Scientist: The target is a CAP domain-containing protein from Rhodobacterales.

Target sequence: MRLTKSIVALALGSAILAGCNNTGSAPGPEEVRASVSVAPRAELVAAAIVNAQRKRMGLAELEYAPQVSGIARLFASEVSNQTSLSHQSASGAGPGDRLAAGGVQACTFAENIARGQTSPEDVVQSWMASPPHRANILNSRATQYGLGYDPEGQAWVLLLVKPC

Starting minibinder: MDESKFKFEEDEDSVSLEYDGKGVLAFKNKKGNYLLVPYRLDKDTGEPSPNFPFPPETSPKLDSVEEVKEYLIKKFKKYF

Predicted structure:
Amino acid sequence: MRLTKSIVALALGSAILAGCNNTGSAPGPEEVRASVSVAPRAELVAAAIVNAQRKRMGLAELEYAPQVSGIARLFASEVSNQTSLSHQSASGAGPGDRLAAGGVQACTFAENIARGQTSPEDVVQSWMASPPHRANILNSRATQYGLGYDPEGQAWVLLLVKPC
Amino acid sequence: MDESKFKFEEDEDSVSLEYDGKGVLAFKNKKGNYLLVPYRLDKDTGEPSPNFPFPPETSPKLDSVEEVKEYLIKKFKKYF
Repeated sequence: MRLTKSIVALALGSAILAGCNNTGSAPGPEEVRASVSVAPRAELVAAAIVNAQRKRMGLAELEYAPQVSGIARLFASEVSNQTSLSHQSASGAGPGDRLAAGGVQACTFAENIARGQTSPEDVVQSWMASPPHRANILNSRATQYGLGYDPEGQAWVLLLVKPC
Repeated sequence: MDESKFKFEEDEDSVSLEYDGKGVLAFKNKKGNYLLVPYRLDKDTGEPSPNFPFPPETSPKLDSVEEVKEYLIKKFKKYF
């Protein structure tokens, strides 16, 4: 008989797993809002470069949407830990699900993800060199953006949206 | 403008100057110059957003944090 197994069972029986179980769902508006207050400076620079690329192509600049950036930042933390890059979270939530769960009503959306680029210049250059990622950045229907960077895993998430 | 209230923050790759809900970020690029990003703080979140209508400017080469801070003061007064 091992006393340590009984202690582990007590930890597994904690109300955290059973009580307010939203661990499998995308982050809600309050959790997203909390993440907005901790923004890496690299996000601001990458966003400025994205808008410079759009302006070079004669497109309107995307407007910063803090709630969209919070959603992107939380997903960037997950992307840091993915075995293979995916737009789908561990819960099965895609970008539209994550936007909706975070309180963003988007009529159009697109997502670019990347991992391993250490500078905002490199990540935007990589996206612009990739036709599907470039098409997302240059989507004339998008009016707002959110951008998240997780420096721990060098993960980047760009969400482009048109709110309803 | 009360320059004694200018707030500078530094990290490994950047220096910023903030005053009265406005700022300029100097971010070191791959060439060793700085990209200058003027920004405003969001009233609800306190998060910076790049509301400048032009592409980020590139600094001349700057050889010390003190030179970067002096350059930021110059650019802040020009942008705002």

Colleague: All the structures and binding effects here are computed predictions, not measurements.

Scientist: The binder's Phe27, on strand 3, rests against target Ala42, Val45 and Pro120. Does F27L weaken binding?

Colleague: Yes, predicted binding is much weaker. Leucine keeps Val45 and Pro120 but misses Ala42. The broader ring probably covers this nonpolar patch better.

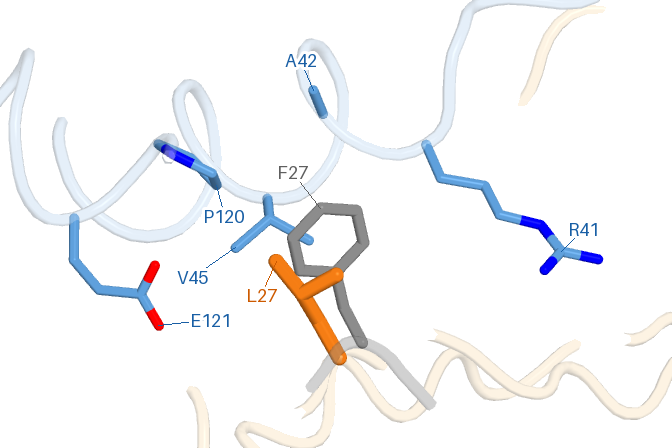
F27L near target Ala42, Val45 and Pro120, with the old side chain gray, the new one orange and target residues blue. These views use one predicted model apiece and draw its polar contacts as dashes; the text follows the consensus of the predictions, so the two can differ.

Scientist: Any benefit from F27L together with E9H and L35M? Binder Glu9 forms a salt bridge with target Arg41, and binder Leu35 touches target Glu121.

Colleague: None, the combination is a predicted liability. Leu27 reaches Ala42 this time, and Met35 adds target Val45 and Ile49. But His9 has no stable contact and binder Ser16 loses its hydrogen bond to Arg41, which may outweigh the extra packing.

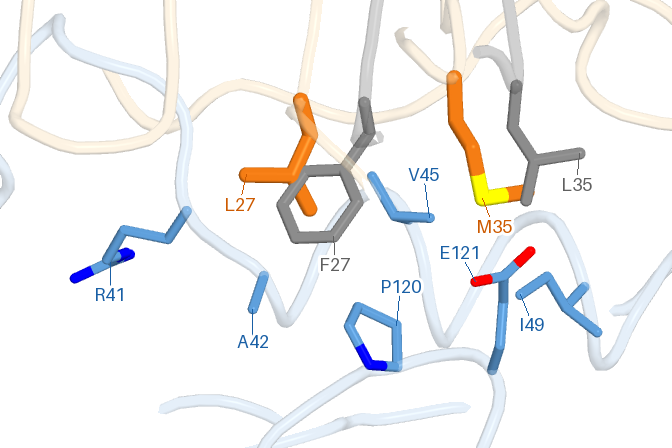
F27L and L35M near target Val45, Ile49, Pro120 and Glu121.

Scientist: On strand 5, Ser49 touches target Tyr64, and Pro50 sits against target Leu44, Ala47, Ala48 and Tyr145. The binder's loop residue Pro55 grazes target Ala52. Is binding tighter or looser with S49M, P50V and P55F?

Colleague: Far looser, in the prediction. Met49 keeps Tyr64 and Phe55 meets target Ala52 and Arg56, but Val50 retains only Leu44 and Ala48. Losing proline's compact ring may matter, though the replacements can't be separated.

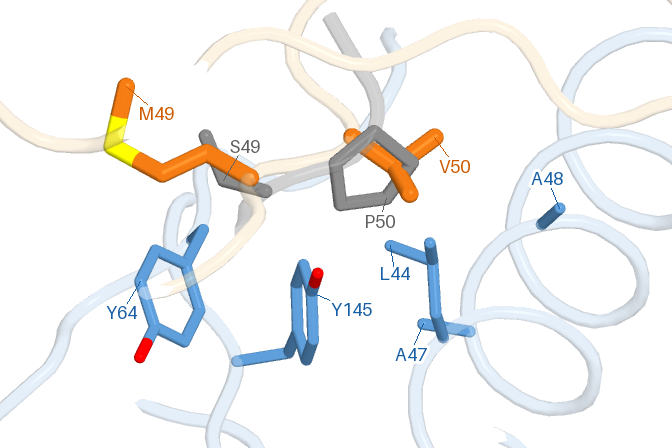
P50V and S49M near target Leu44, Ala47, Ala48, Tyr64 and Tyr145.

Scientist: Suppose the binder's loop acquires N51D, P55G and P56I. Asn51 has no stable contact, Pro55 just brushes the target, and Pro56 touches target Ala48. Which way does binding move?

Colleague: Upward, most likely, making this the best design so far. Ile56 spans target Ala48, Ile49 and Ala52, Gly55 grazes target Lys55, and Asp51 stays unengaged. Binder Asp42 and Thr45 also pick up target Tyr64, while Phe27 lets go of target Ala42. A more flexible loop may let isoleucine settle against the helix, but the credit belongs to all three together.

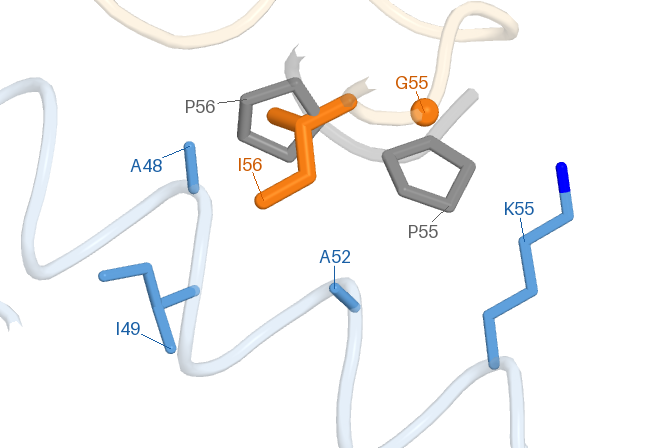
P56I and P55G near target Ala48, Ile49, Ala52 and Lys55.

Scientist: Ser14, on the binder's strand 2, hydrogen-bonds to target Arg41. Is complex formation favored or disfavored by S14W?

Colleague: Disfavored, the prediction says. Tryptophan lies against Arg41 and binder Glu18 gains a salt bridge to it, but the serine's bond goes, along with bonds from binder Glu9, Asp11 and Ser16. The bulky ring seems to disturb the polar network around the arginine.

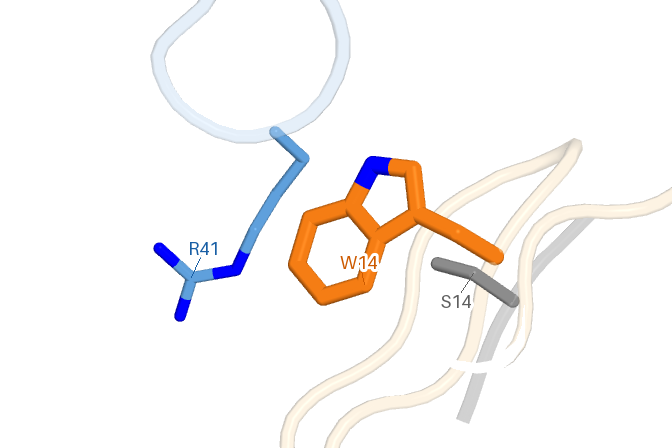
S14W beside target Arg41.

Scientist: Leu36, on the binder's strand 4, makes no lasting target contact. Is L36I a favorable change?

Colleague: Yes, it is predicted to be favorable and is carried into the best design so far. Ile36 doesn't engage the target either, and binder Ile56 loses target Ala52, so contacts don't explain the gain. Perhaps the beta-branched side chain steadies the strand.

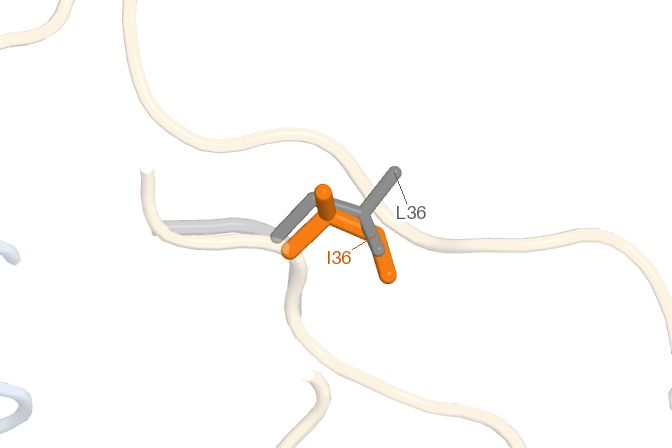
L36I, with no target residue near enough to be drawn.

Scientist: Binder Phe27 now touches target Val45 and Pro120, Pro48 touches target Pro40 and Leu44, and Ser49 touches target Tyr64. Do F27M, P48T and S49D make a weaker binder?

Colleague: Yes, much weaker by prediction, with no reliable bound arrangement to read contacts from. Removing two rings and adding a charge may spoil the nonpolar fit.

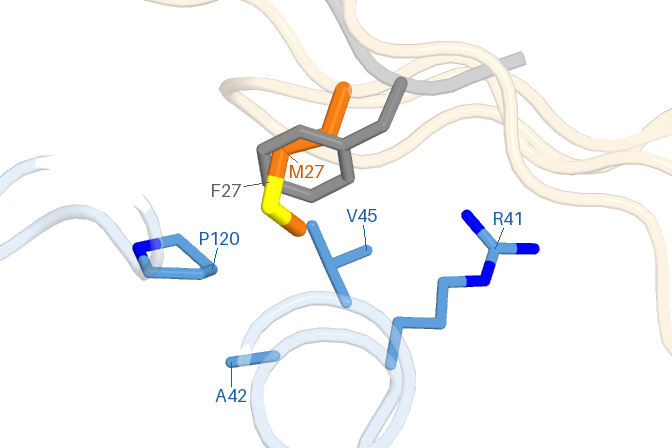
F27M near target Val45 and Pro120.

Scientist: Any benefit from D11H, L25V and F54L? Binder Asp11 pairs with target Arg41, Leu25 contacts target Arg41 and Leu44, and Phe54 has no steady partner.

Colleague: None, they are expected to harm binding. The binder shifts, His11 and Leu54 hold no contact, and the shorter Val25 misses Leu44. Binder Glu18 picks up Arg41, but hydrogen bonds to it from Glu9, Ser14 and Ser16 disappear, plausibly contributing to the decline.

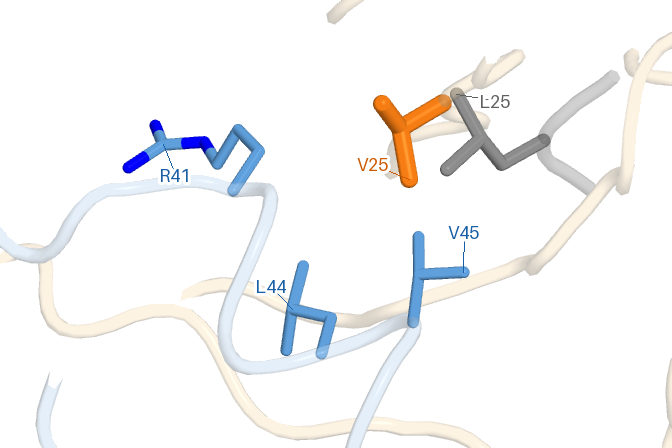
L25V near target Arg41, Leu44 and Val45.

Scientist: Glu9, on the binder's strand 1, holds target Arg41 by a salt bridge and a backbone hydrogen bond. Does the E9D variant bind more tightly or more loosely than the best design so far?

Colleague: Neither, modelled binding is about the same. Aspartate keeps both interactions, so the shorter acid apparently reaches well enough. Glu9 stays.

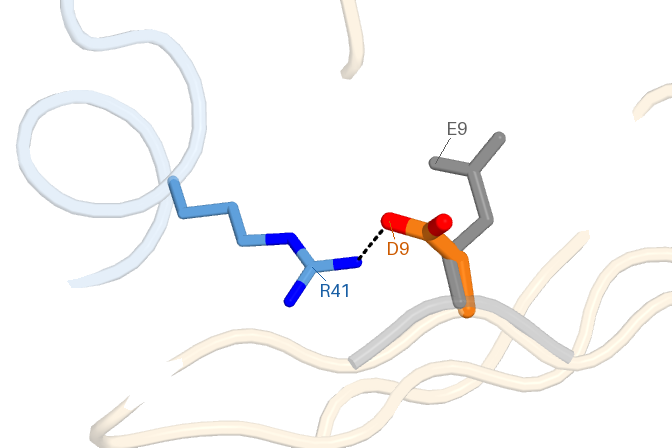
E9D beside target Arg41.

Scientist: Binder Asp11 lies against that same arginine and forms a salt bridge. Where would D11E take binding?

Colleague: Probably nowhere. Glutamate preserves both contacts, and binder Ser14 adds a backbone hydrogen bond to Arg41. Charge seems to matter more than length here. Asp11 stays.

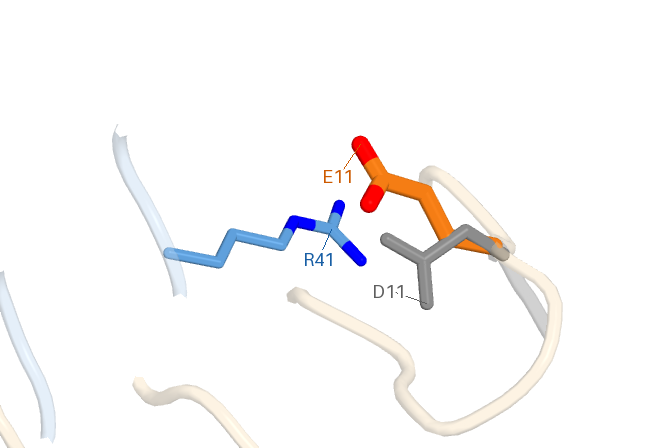
D11E beside target Arg41.

Scientist: Binder Ser16 hydrogen-bonds to target Arg41. Thr45 hydrogen-bonds to target Tyr64 and touches Pro66, while the binder's Pro48 meets target Pro40 and Leu44. Do S16T, T45E and P48A favor the complex?

Colleague: They strongly disfavor it in the prediction. Thr16 keeps its bond, but Glu45 disengages and Ala48 only skims Leu44 and Tyr64. Binder Asp42 also leaves Tyr64. The weakened grip on that side is a likely cause.

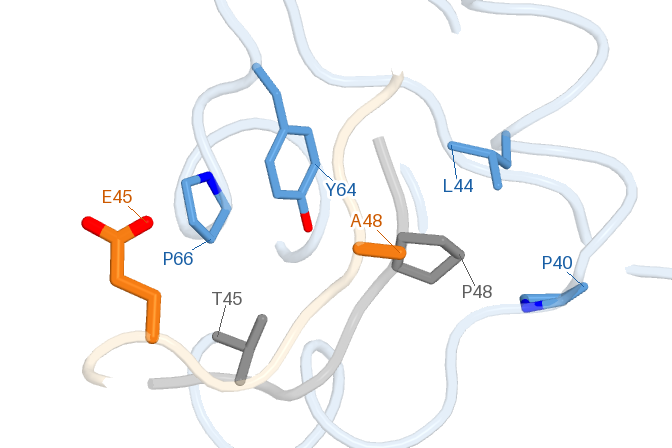
P48A and T45E near target Pro40, Leu44, Tyr64 and Pro66.

Scientist: Are E10I, V37S and F54M favorable? Binder Glu10 grazes target Arg41, Val37 on strand 4 sits against target Leu44 and Ala48, and Phe54 lacks a steady contact.

Colleague: No, they are predicted to be very unfavorable, and no trustworthy placement emerges. A small polar serine seems ill suited to that hydrophobic helix face, but the other replacements may contribute.

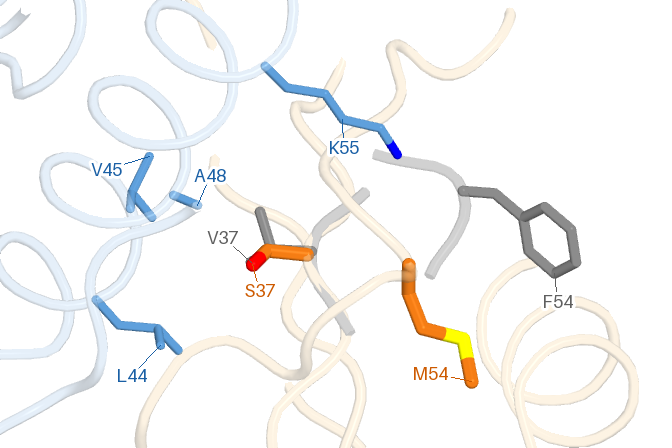
V37S and F54M near target Leu44, Val45, Ala48 and Lys55.

Scientist: Do S14E, V37Q and E47I weaken binding? Binder Ser14 bonds to target Arg41, Val37 covers target Leu44 and Ala48, and Glu47 has a hydrogen bond to target Tyr64 and a salt bridge to Arg73.

Colleague: Yes, expected binding falls sharply, and the docking is too uncertain to assign contacts. Position 37 again turns polar, which is suggestive, but neither variant tests that alone.

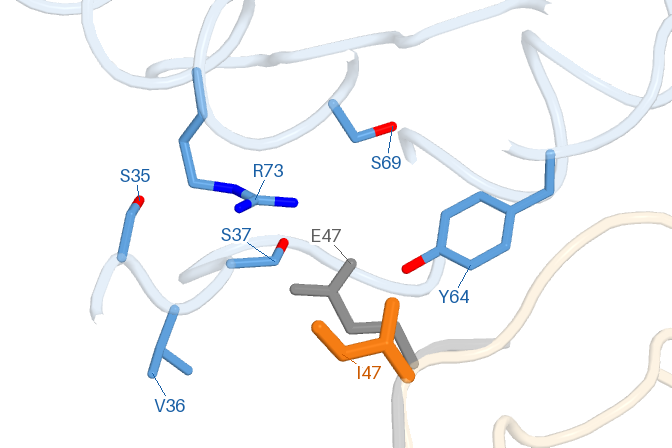
E47I, overlaid on the earlier design's pose, near target Val36, Tyr64 and Arg73.

Scientist: Any benefit from E47W, F52L and P53E? Besides Glu47's bonds to target Tyr64 and Arg73, binder Phe52 brushes target Glu61 and Pro53 brushes target Lys55.

Colleague: No predicted benefit or harm, so they aren't kept. Trp47 rests on target Val36 and Ser37, Leu52 meets target Glu61 and Glu63, and Glu53 has no stable partner. Binder Thr45 loses its bond to Tyr64. New packing may offset the lost polar interactions.

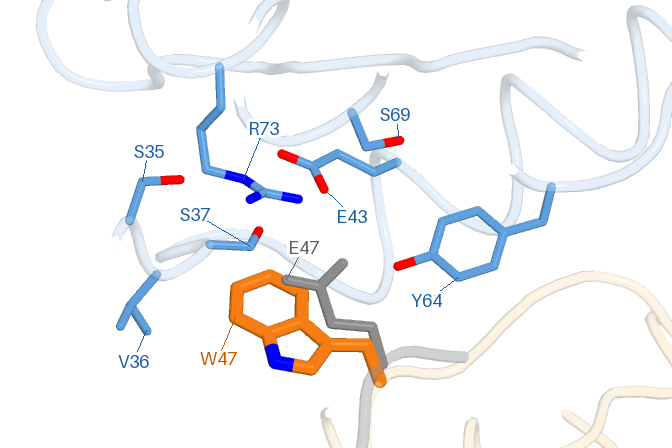
E47W near target Val36, Ser37, Tyr64 and Arg73.

Scientist: Leu35, on the binder's strand 4, lies against target Glu121. Is binding tighter or looser with L35K?

Colleague: Much looser, as modelled, even though lysine forms a salt bridge with Glu121 and touches target Val45. Binder Thr45 loses its bond to target Tyr64, and Pro48 leaves target Pro40. Partly burying a charge beside valine may cost more than the ion pair returns.

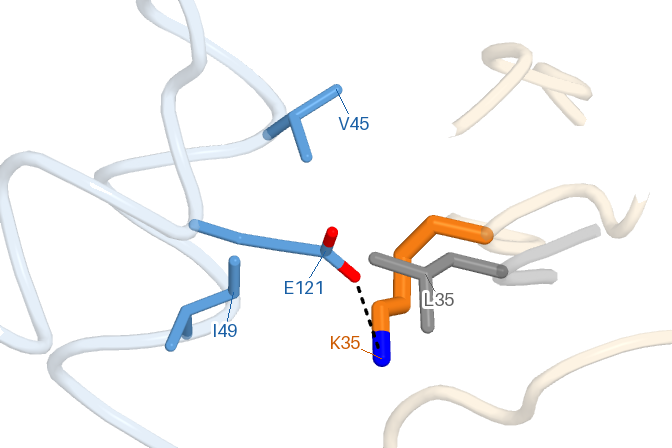
L35K near target Val45, Ile49 and Glu121.

Scientist: Further along that strand, Tyr39 contacts target Leu44. Which direction would Y39L move binding?

Colleague: Downward, most likely. Leucine hardly reaches Leu44, and binder Val37 loses it too. Glu9's backbone bond and Asp11's salt bridge to target Arg41 also go, suggesting that the ring supports the neighboring contacts.

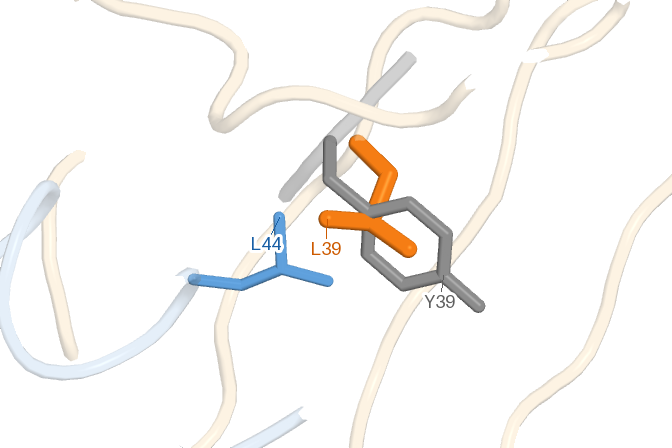
Y39L beside target Leu44.

Scientist: Binder Glu10 only skims target Arg41. Is complex formation favored or disfavored by E10Q?

Colleague: Neither, by prediction. Glutamine is just as peripheral, so this charge appears dispensable. Glu10 stays.

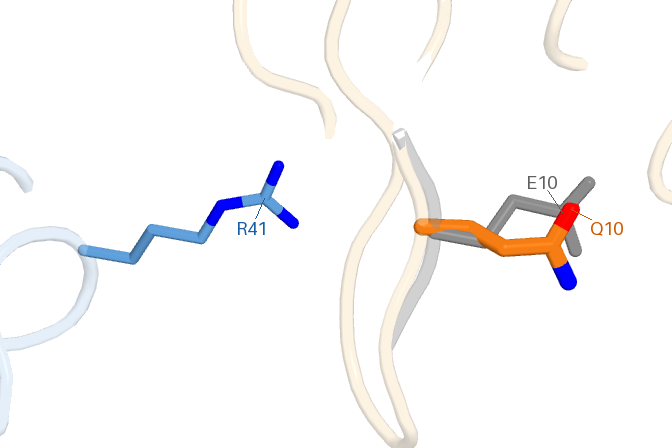
E10Q beside target Arg41.

Scientist: Binder Pro50 nestles against target Leu44, Ala47 and Ala48. Is P50I favorable?

Colleague: No, it carries a large predicted penalty. Isoleucine keeps all three and adds target Tyr145, but binder Leu25 loses Leu44, and Asp42 and Thr45 lose target Tyr64. Proline's shape and backbone restraint may position the surrounding residues, which would fit the earlier valine variant too.

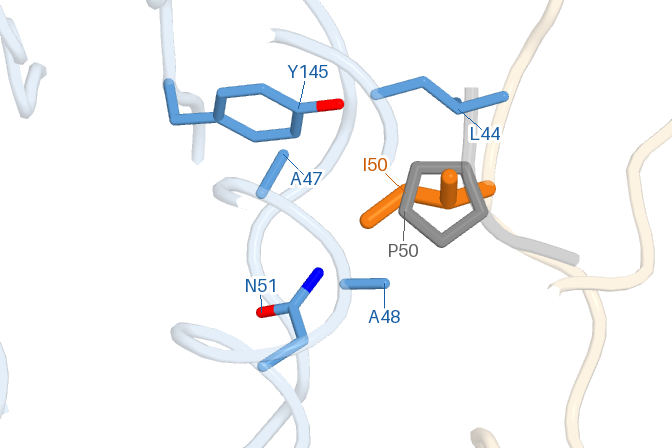
P50I near target Leu44, Ala47, Ala48 and Tyr145.

Scientist: Which design is best overall?

Colleague: The one carrying L36I, N51D, P55G and P56I. It is predicted to bind far better than the start, with a confidently modelled interface.

Final sequence: MDESKFKFEEDEDSVSLEYDGKGVLAFKNKKGNYLIVPYRLDKDTGEPSPDFPFGIETSPKLDSVEEVKEYLIKKFKKYF

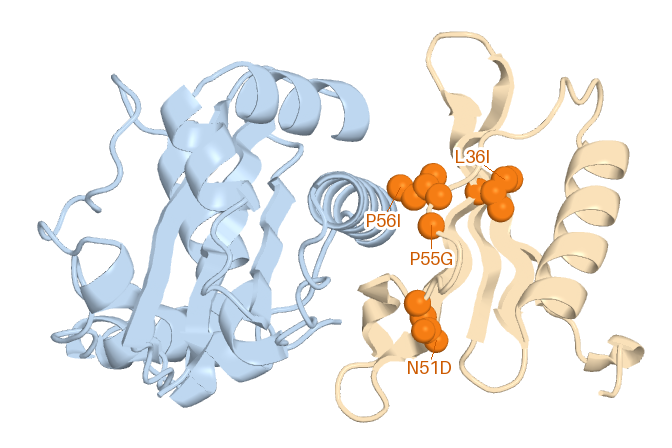
The whole final complex, with the target pale blue, the binder pale orange and side chains that differ from the start as orange spheres.

Scientist: What does this target want from a binder?

Colleague: The predictions favor surrounding target Arg41 with acids at binder positions 9 and 11, where either length serves, and small hydroxyl side chains at 14 and 16. Against the helix bearing target Leu44, Val45, Ala48 and Ile49, they favor fitted, largely nonpolar packing from binder Leu25, Phe27, Val37, Tyr39, Pro48, Pro50 and Ile56, though several were changed only in combination. Binder Leu35 and Lys30 meet target Glu121 and Asp122, respectively. On the other side, binder Asp42, Thr45, Glu47 and Ser49 gather around target Tyr64, with some freedom at 47. Away from the contacts, isoleucine is preferred to leucine at 36.

The predictions argue against tryptophan at 14, lysine at 35, leucine in place of the rings at 27 and 39, and swapping out Pro50. More tentatively, they discourage polar residues at 37. An added contact or salt bridge offers little predicted gain if the rest of the interface loosens to accommodate it.